Side-chain replacements in a nanobody against an Archease domain-containing protein

The starting design is a nanobody (VHH) that lies across a helix and neighbouring strands of its target, an Archease domain-containing protein. All structures and binding outcomes here are computed rather than measured.

Target sequence: MKPGYETFEHGADIGVRGIGRTLEEAFINAAKALFSLVVINLEEVKPKKEVSFELSAETLEDLFIEWLNRLLTEAGMENLVFCEFHCEIKDLKLKGQAKGEPINENRHELGVEVKGATYTMLKVEKINGLWLAQCVVDV

Starting design: QLQLVESGGGLVQAGGSLRLSCTASGSTDFMGWFRQGPGKEREFVASIYISSGRTYYVDSVKGRFTISRDNAKNTLYLQMNSLKSEDTAVYYCAARAVGSRLLRFHWGKGTRVTVSS

A model of the two together, with the target as the first chain:
Amino acid sequence: MKPGYETFEHGADIGVRGIGRTLEEAFINAAKALFSLVVINLEEVKPKKEVSFELSAETLEDLFIEWLNRLLTEAGMENLVFCEFHCEIKDLKLKGQAKGEPINENRHELGVEVKGATYTMLKVEKINGLWLAQCVVDV
Amino acid sequence: QLQLVESGGGLVQAGGSLRLSCTASGSTDFMGWFRQGPGKEREFVASIYISSGRTYYVDSVKGRFTISRDNAKNTLYLQMNSLKSEDTAVYYCAARAVGSRLLRFHWGKGTRVTVSS
Repeated sequence: MKPGYETFEHGADIGVRGIGRTLEEAFINAAKALFSLVVINLEEVKPKKEVSFELSAETLEDLFIEWLNRLLTEAGMENLVFCEFHCEIKDLKLKGQAKGEPINENRHELGVEVKGATYTMLKVEKINGLWLAQCVVDV
Repeated sequence: QLQLVESGGGLVQAGGSLRLSCTASGSTDFMGWFRQGPGKEREFVASIYISSGRTYYVDSVKGRFTISRDNAKNTLYLQMNSLKSEDTAVYYCAARAVGSRLLRFHWGKGTRVTVSS
């Protein structure tokens, strides 16, 4: 297991997974996994516009679900796709940022519609010195 | 085209309550409330995922606002209690239509809420 992000199949839906040396890095990598489903050529998305937000939750697992779902909500509100993510997590509170640009159907290869992050296969834990954050998202 | 019609805005004293409504003309898989205060950017307030019934709130309204939905009437509600002057904004209903692409929201025209001290 090494830092990075990946996706996995789960029936008709898809799982997203972030792995990092810190909890924040795992959340950031999971956000990259999420938006790699939305835009196939994510590397062609430019970090032109930034959104910021704050979250709190009662568990790390709830905080992770709210992180992913808030990113989807912000993307819909601003009509953006995100490619770059940052967050700071302390005492179950998260200060988050994301950068991206308006959807451009001529340059962005659009993938699947992601309807929301779910509690299916939800896990946020430290394993062998690395943080893992994952769940299944509805598509 | 999915249409959203908000109602229930008005003038209310700090500490008071108000209930916003939003009726959608078609099927949705996500609905939410957003607001834009004087001189501020539009911000997320609360949302509900229709199939699961799960709800989410911005921290500043947790414990004070409750989002809910009447599926038979295709109507979204926002119950706002313990209102503060910083809750003053135009409140917008937004929704994602079932089968839509691209994370795109449909928006209502908004309803104004003014909280006086």

Numbering is sequential along each chain and follows no antibody scheme. Binder F34, F44, Y49, Y56, L103, F105 and W107 line the target helix from I65 to M77. Binder R96 reaches target E113 and K115, while binder L102 rests against target I103 and L110. Each variant is made from the best design so far, the incumbent, and compared with it.

Q: Does R96T strengthen how the binder holds onto the target?

A: No, predicted binding gets much weaker. Binder R96 forms a salt bridge with target E113 and lies against target K115, hydrogen bonding to its backbone. Threonine probably lacks the reach and charge for this role, and the variant cannot be placed reliably on the target.

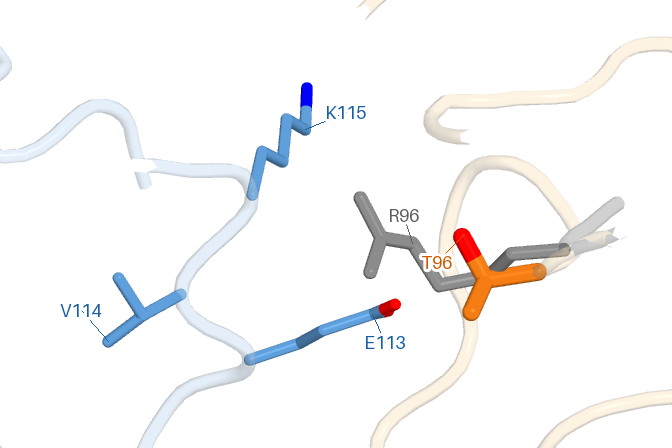
R96T beside target E113, V114 and K115, with the old side chain gray, the new one orange and target residues blue. Here and below, any dashes link polar atoms that lie close in one sampled model; a bond that most other predictions lack is treated as absent in the text.

Q: Would R96N make the binder better?

A: Probably not; it looks far worse, with no dependable binding arrangement. Asparagine can donate hydrogen bonds, but it is neutral and much shorter than arginine. Polarity alone seems insufficient to replace the links to target E113 and K115.

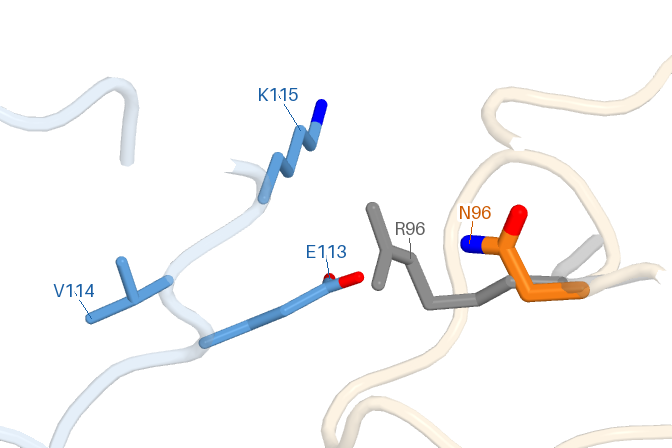
R96N with target E113, V114 and K115.

Q: Would L103T help or hurt the interaction with the target?

A: Hurt badly, according to the prediction. Binder L103 sits against L72 of the target helix, while the threonine variant has no clear placement. A shorter, partly polar side chain likely covers this hydrophobic spot poorly.

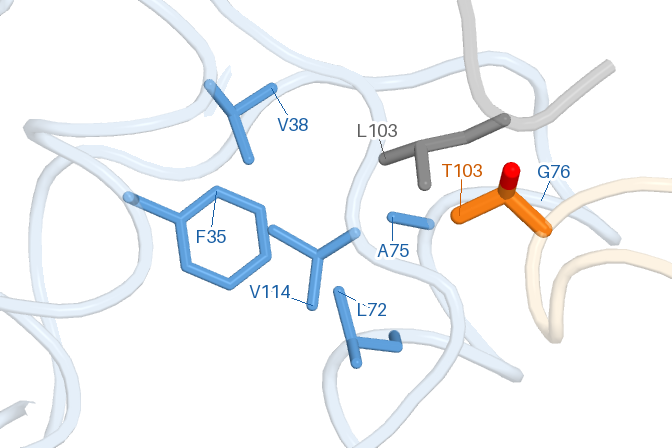
L103T among target F35, V38, L72 and A75.

Q: Does F105V strengthen the binder's hold?

A: No, modelled binding is much weaker. The ring of binder F105 covers target G76 and M77, and with valine the binder's position becomes uncertain. Glycine leaves the helix backbone exposed, which plausibly suits a broad ring better than a small branched group.

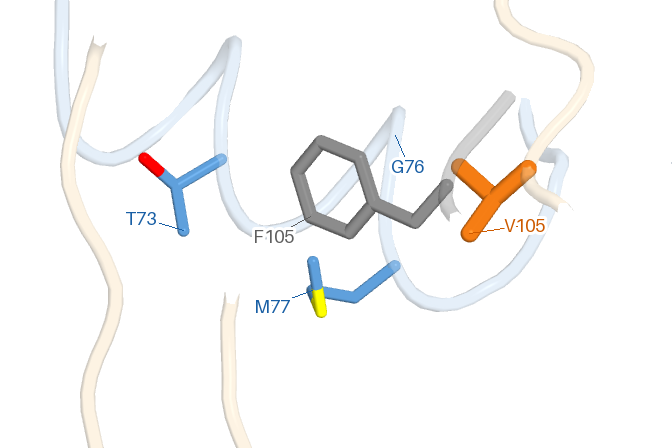
F105V facing target T73, G76 and M77.

Q: Would Y49F make the binder better?

A: Probably, yes, and by a large margin; this variant becomes the incumbent. Binder Y49 touches target N69. Phenylalanine keeps that contact and adds target G116, suggesting that the ring settles more easily without a hydroxyl to accommodate.

The interface also shifts elsewhere. Binder F30 meets target T73, binder S51 hydrogen bonds to target D138, and the backbone of binder G99 bonds to target E113. Binder R42, Y56 and D59 lose their packing against target M77, I65 and L55, respectively. The benefit may come partly from this wider adjustment.

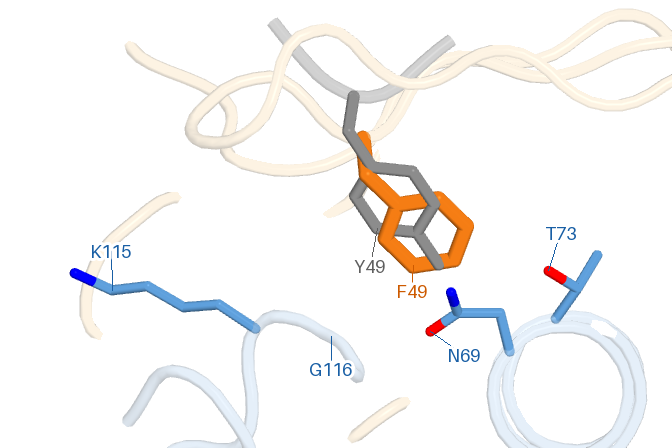
Y49F near target N69, T73, K115 and G116.

Q: Would D29Y help or hurt the interaction?

A: Hurt, with a large predicted loss. Binder D29 lies against target K115, close to the like charge of target E113. Tyrosine removes that repulsion, touches both residues and hydrogen bonds to E113, which looks attractive locally.

However, binder R96 trades its backbone partner at target K115 for target L72, binder G99 loses its bond to target E113, and binder R101 leaves target V112. A new salt bridge from binder R54 to target D62 does not make up the difference. The bulky ring may disturb the neighbouring contacts along the strand.

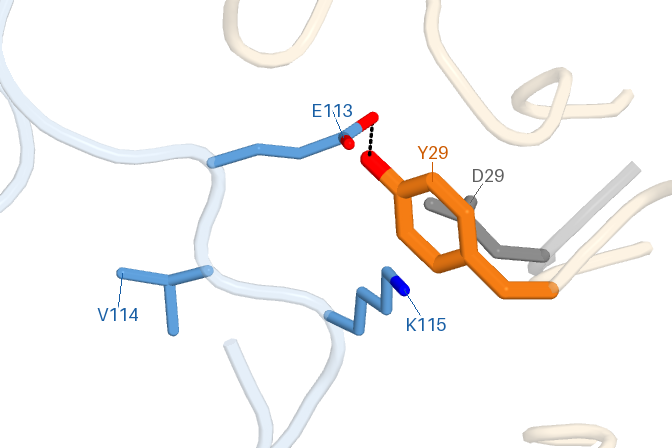
D29Y alongside target E113, V114 and K115.

Q: Does R104T strengthen the hold on the target?

A: No, binding is expected to weaken sharply. Binder R104 leans on target N79, and the variant yields no trustworthy complex. Threonine may be too short to reach, though that contact alone hardly explains so large an effect.

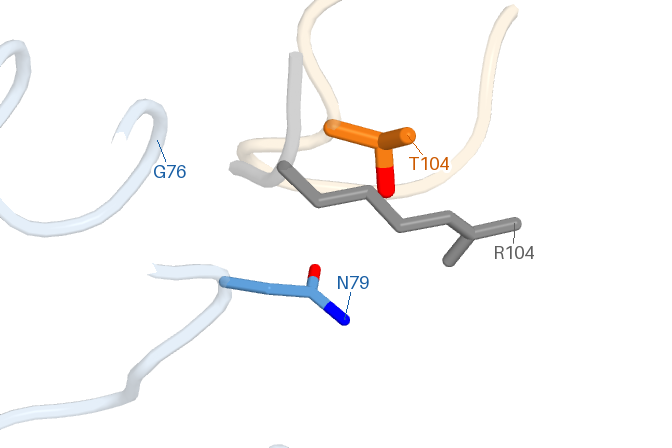
R104T with target G76 and N79.

Q: Would R101M make the binder better?

A: Probably not; it looks worse. Binder R101 hydrogen bonds to the backbone of target G111 and rests on target V112, whereas methionine only grazes G111. It retains much of arginine's length but cannot donate the hydrogen bond, which may loosen the fit against this loop.

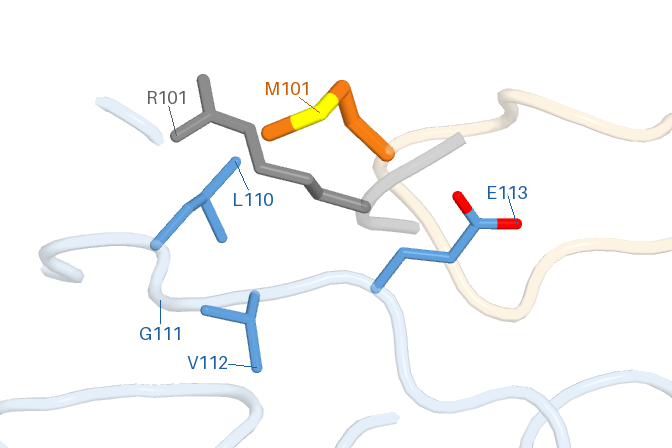
R101M beside target L110, G111, V112 and E113.

Q: Would G99A help or hurt the interaction?

A: Hurt, and severely in the model. Binder G99 uses its backbone to hydrogen bond with target E113. Alanine has the same backbone groups, yet the variant finds no convincing fit. Its methyl group may crowd the site or disfavor a loop shape that glycine allows.

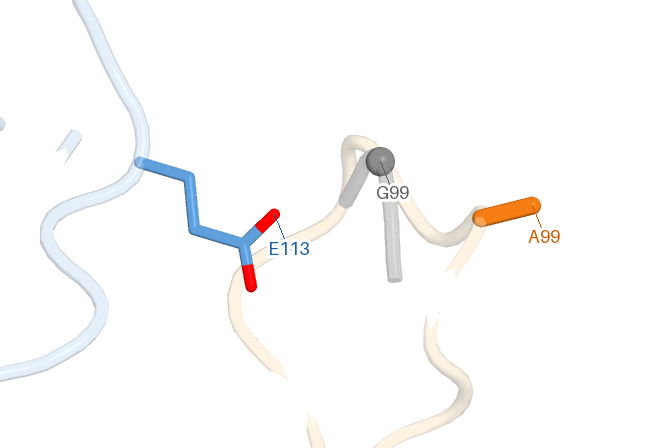
G99A next to target E113.

Q: Does G99Y strengthen the binder's grip?

A: No, computed binding is far weaker. With the complex now uncertain, there is no sign that the ring makes up for glycine's backbone bond to target E113. Since small and large replacements both fare poorly, glycine's compactness or flexibility probably matters.

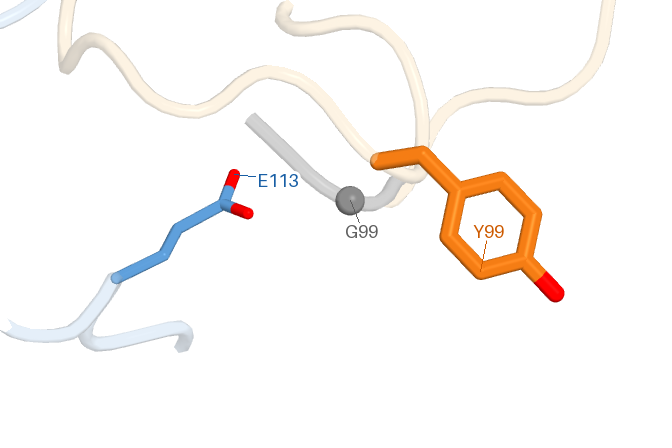
G99Y next to target E113.

Q: Would V98A make the binder better?

A: Probably, yes. V98A joins Y49F in the incumbent. Both valine and alanine only brush target E113, so the direct contacts do not explain the gain. Binder R101 does pick up packing against target L110, hinting that the smaller side chain lets the binder's loop settle differently.

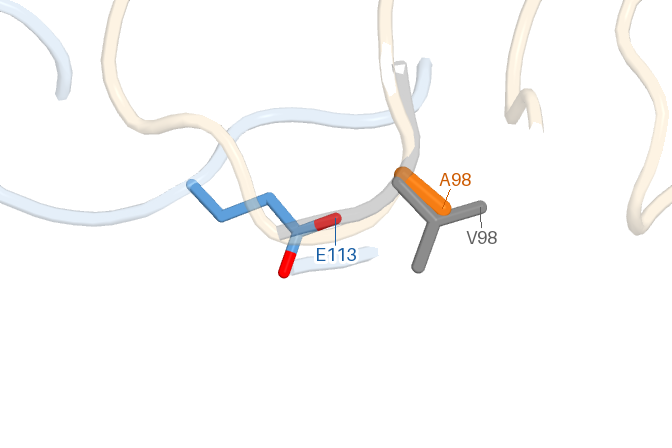
V98A near target E113.

Q: Would F105S help or hurt the interaction?

A: Hurt, by a wide predicted margin. In the incumbent, binder F105 spans target T73, G76 and M77, and its backbone hydrogen bonds to that of G76. The serine variant has no reliable placement. Serine could in principle keep the backbone bond, so the missing ring surface is the likelier cause.

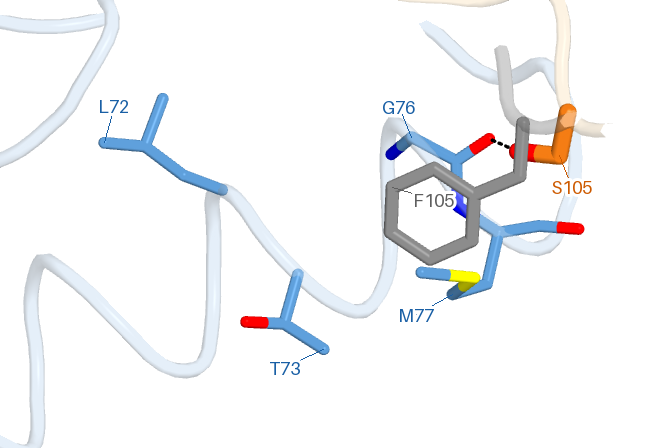
F105S facing target L72, T73, G76 and M77.

Q: Does R101S strengthen how the binder holds on?

A: No, predicted binding falls steeply. Binder R101 now lies along target L110 and V112, and serine leaves the binding arrangement unresolved. Together with the milder loss from methionine in the previous incumbent, this suggests that both length and arginine's polar tip contribute.

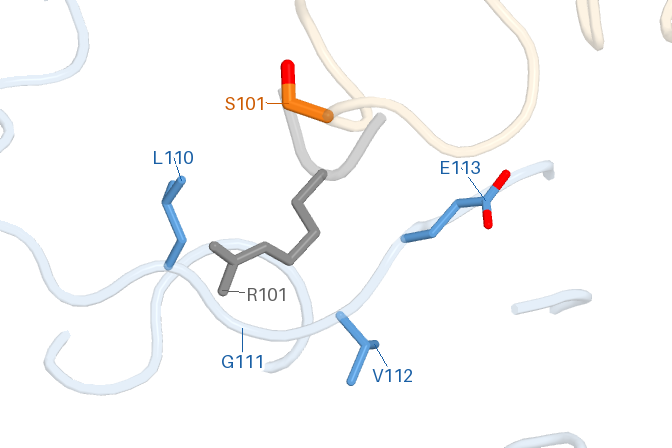
R101S laid onto the earlier design's pose, with target L110, G111, V112 and E113.

Q: Would F30Y make the binder better?

A: Probably not; it looks much worse. Binder F30 presses against target T73, while the tyrosine variant cannot be positioned with confidence. The only addition is a hydroxyl, which may lack room or a hydrogen bonding partner here.

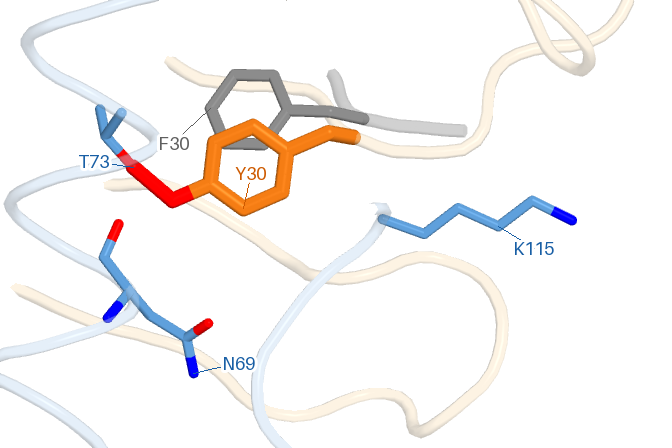
F30Y near target N69, T73 and K115.

Q: Would L102Y help or hurt the interaction?

A: It is expected to hurt greatly. Binder L102 nestles against the hydrophobic side chains of target I103 and L110. No well-defined complex emerges with tyrosine, whose longer, rigid ring probably fits this patch less well than leucine does.

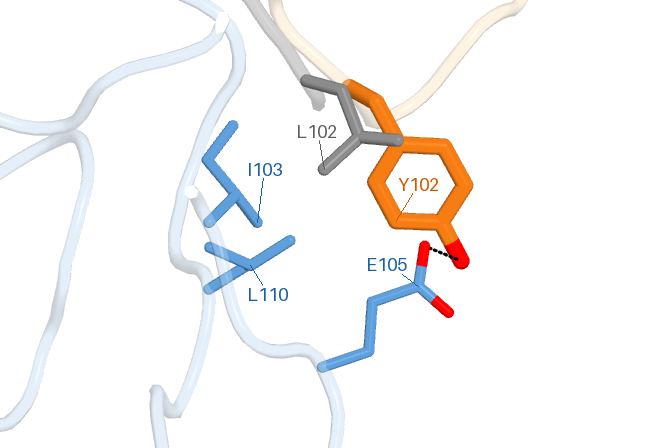
L102Y with target I103, E105 and L110.

Q: Does F105M strengthen the hold on the target?

A: No, it is much weaker in the prediction. Methionine is sizeable and hydrophobic, yet gives no credible replacement for the ring's packing on target T73, G76 and M77. Taken with valine and serine, it points to a preference for a flat aromatic face.

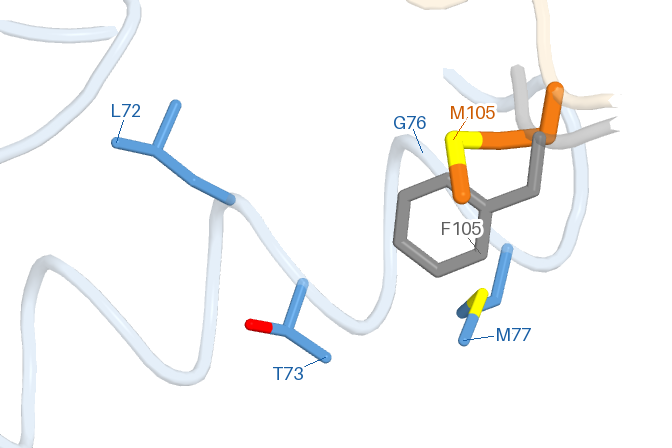
F105M facing target L72, T73, G76 and M77.

Q: Would R96L make the binder better?

A: Probably not; it looks far worse, and its placement is doubtful. In the incumbent, binder R96 hydrogen bonds to the backbone of target V114 and K115, which leucine's side chain cannot do. As with threonine and asparagine, the likely shortfall is the lack of a long, positively charged donor.

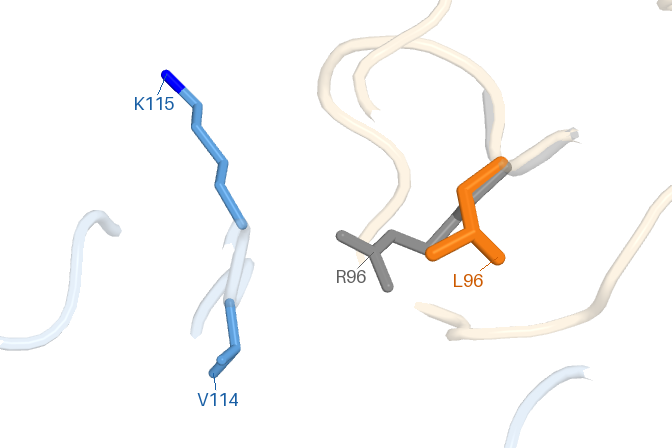
R96L laid onto the earlier design's pose, with target V114 and K115.

Q: Would L102I help or hurt the interaction?

A: Hurt, with a large computed loss. Leucine's packing on target I103 and L110 gives way to an uncertain complex. Isoleucine has the same size but branches nearer the backbone, so here, as with tyrosine, shape seems to matter beyond hydrophobicity.

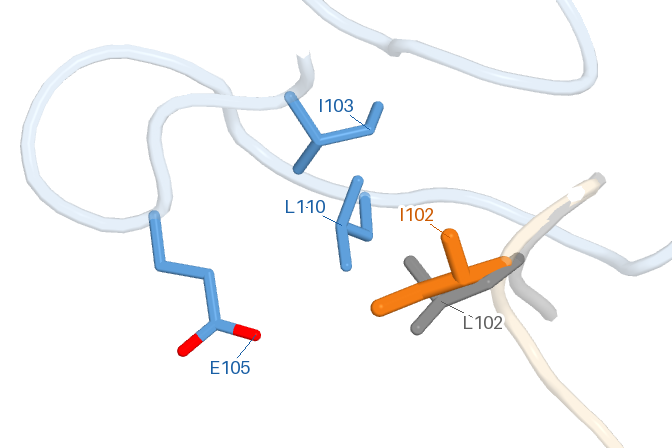
L102I with target I103, E105 and L110.

The best design overall carries Y49F and V98A. It ranks far above the start, and its interface is predicted with confidence.

Final design: QLQLVESGGGLVQAGGSLRLSCTASGSTDFMGWFRQGPGKEREFVASIFISSGRTYYVDSVKGRFTISRDNAKNTLYLQMNSLKSEDTAVYYCAARAAGSRLLRFHWGKGTRVTVSS

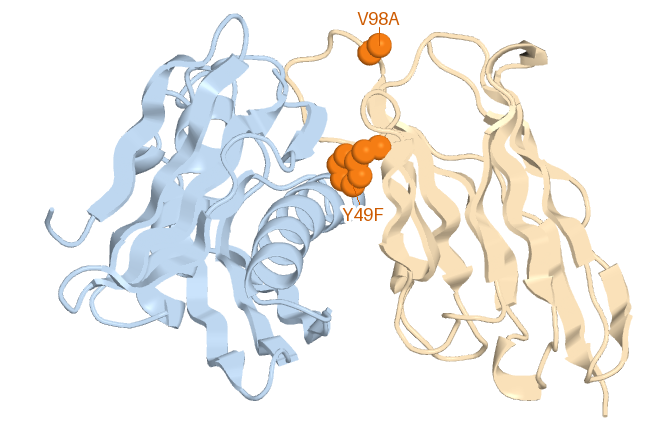
The whole final complex, with the target pale blue, the binder pale orange and the Y49F and V98A side chains as orange spheres.

The predictions favor a binder that covers the target helix with aromatic and aliphatic side chains. Binder F30, F34, F44, F105 and W107 surround target T73 and M77, and binder F49, free of a hydroxyl, meets target N69 and G116. Leucine suits binder position 103, against target F35, V38, L72 and A75, and position 102, against target I103 and L110.

Around this core, they favor arginine at binder position 96 to reach the target backbone at V114 and K115, and at 101 and 104 to lie along the target's loops. Alanine is preferred to valine at binder position 98, and glycine is preferred at 99. Binder S51, R54, Y56 and D59 supply hydrogen bonds to target D138, Y119, N69 and S56, respectively, though no variant tests them.

The predictions argue against shortening those arginines at 96, 101 and 104, removing the ring at 105, reshaping the leucines, or placing a tyrosine hydroxyl at binder position 30 or 49. They also disfavor tyrosine at binder position 29, where relieving a local repulsion comes with the loss of neighbouring contacts to the target.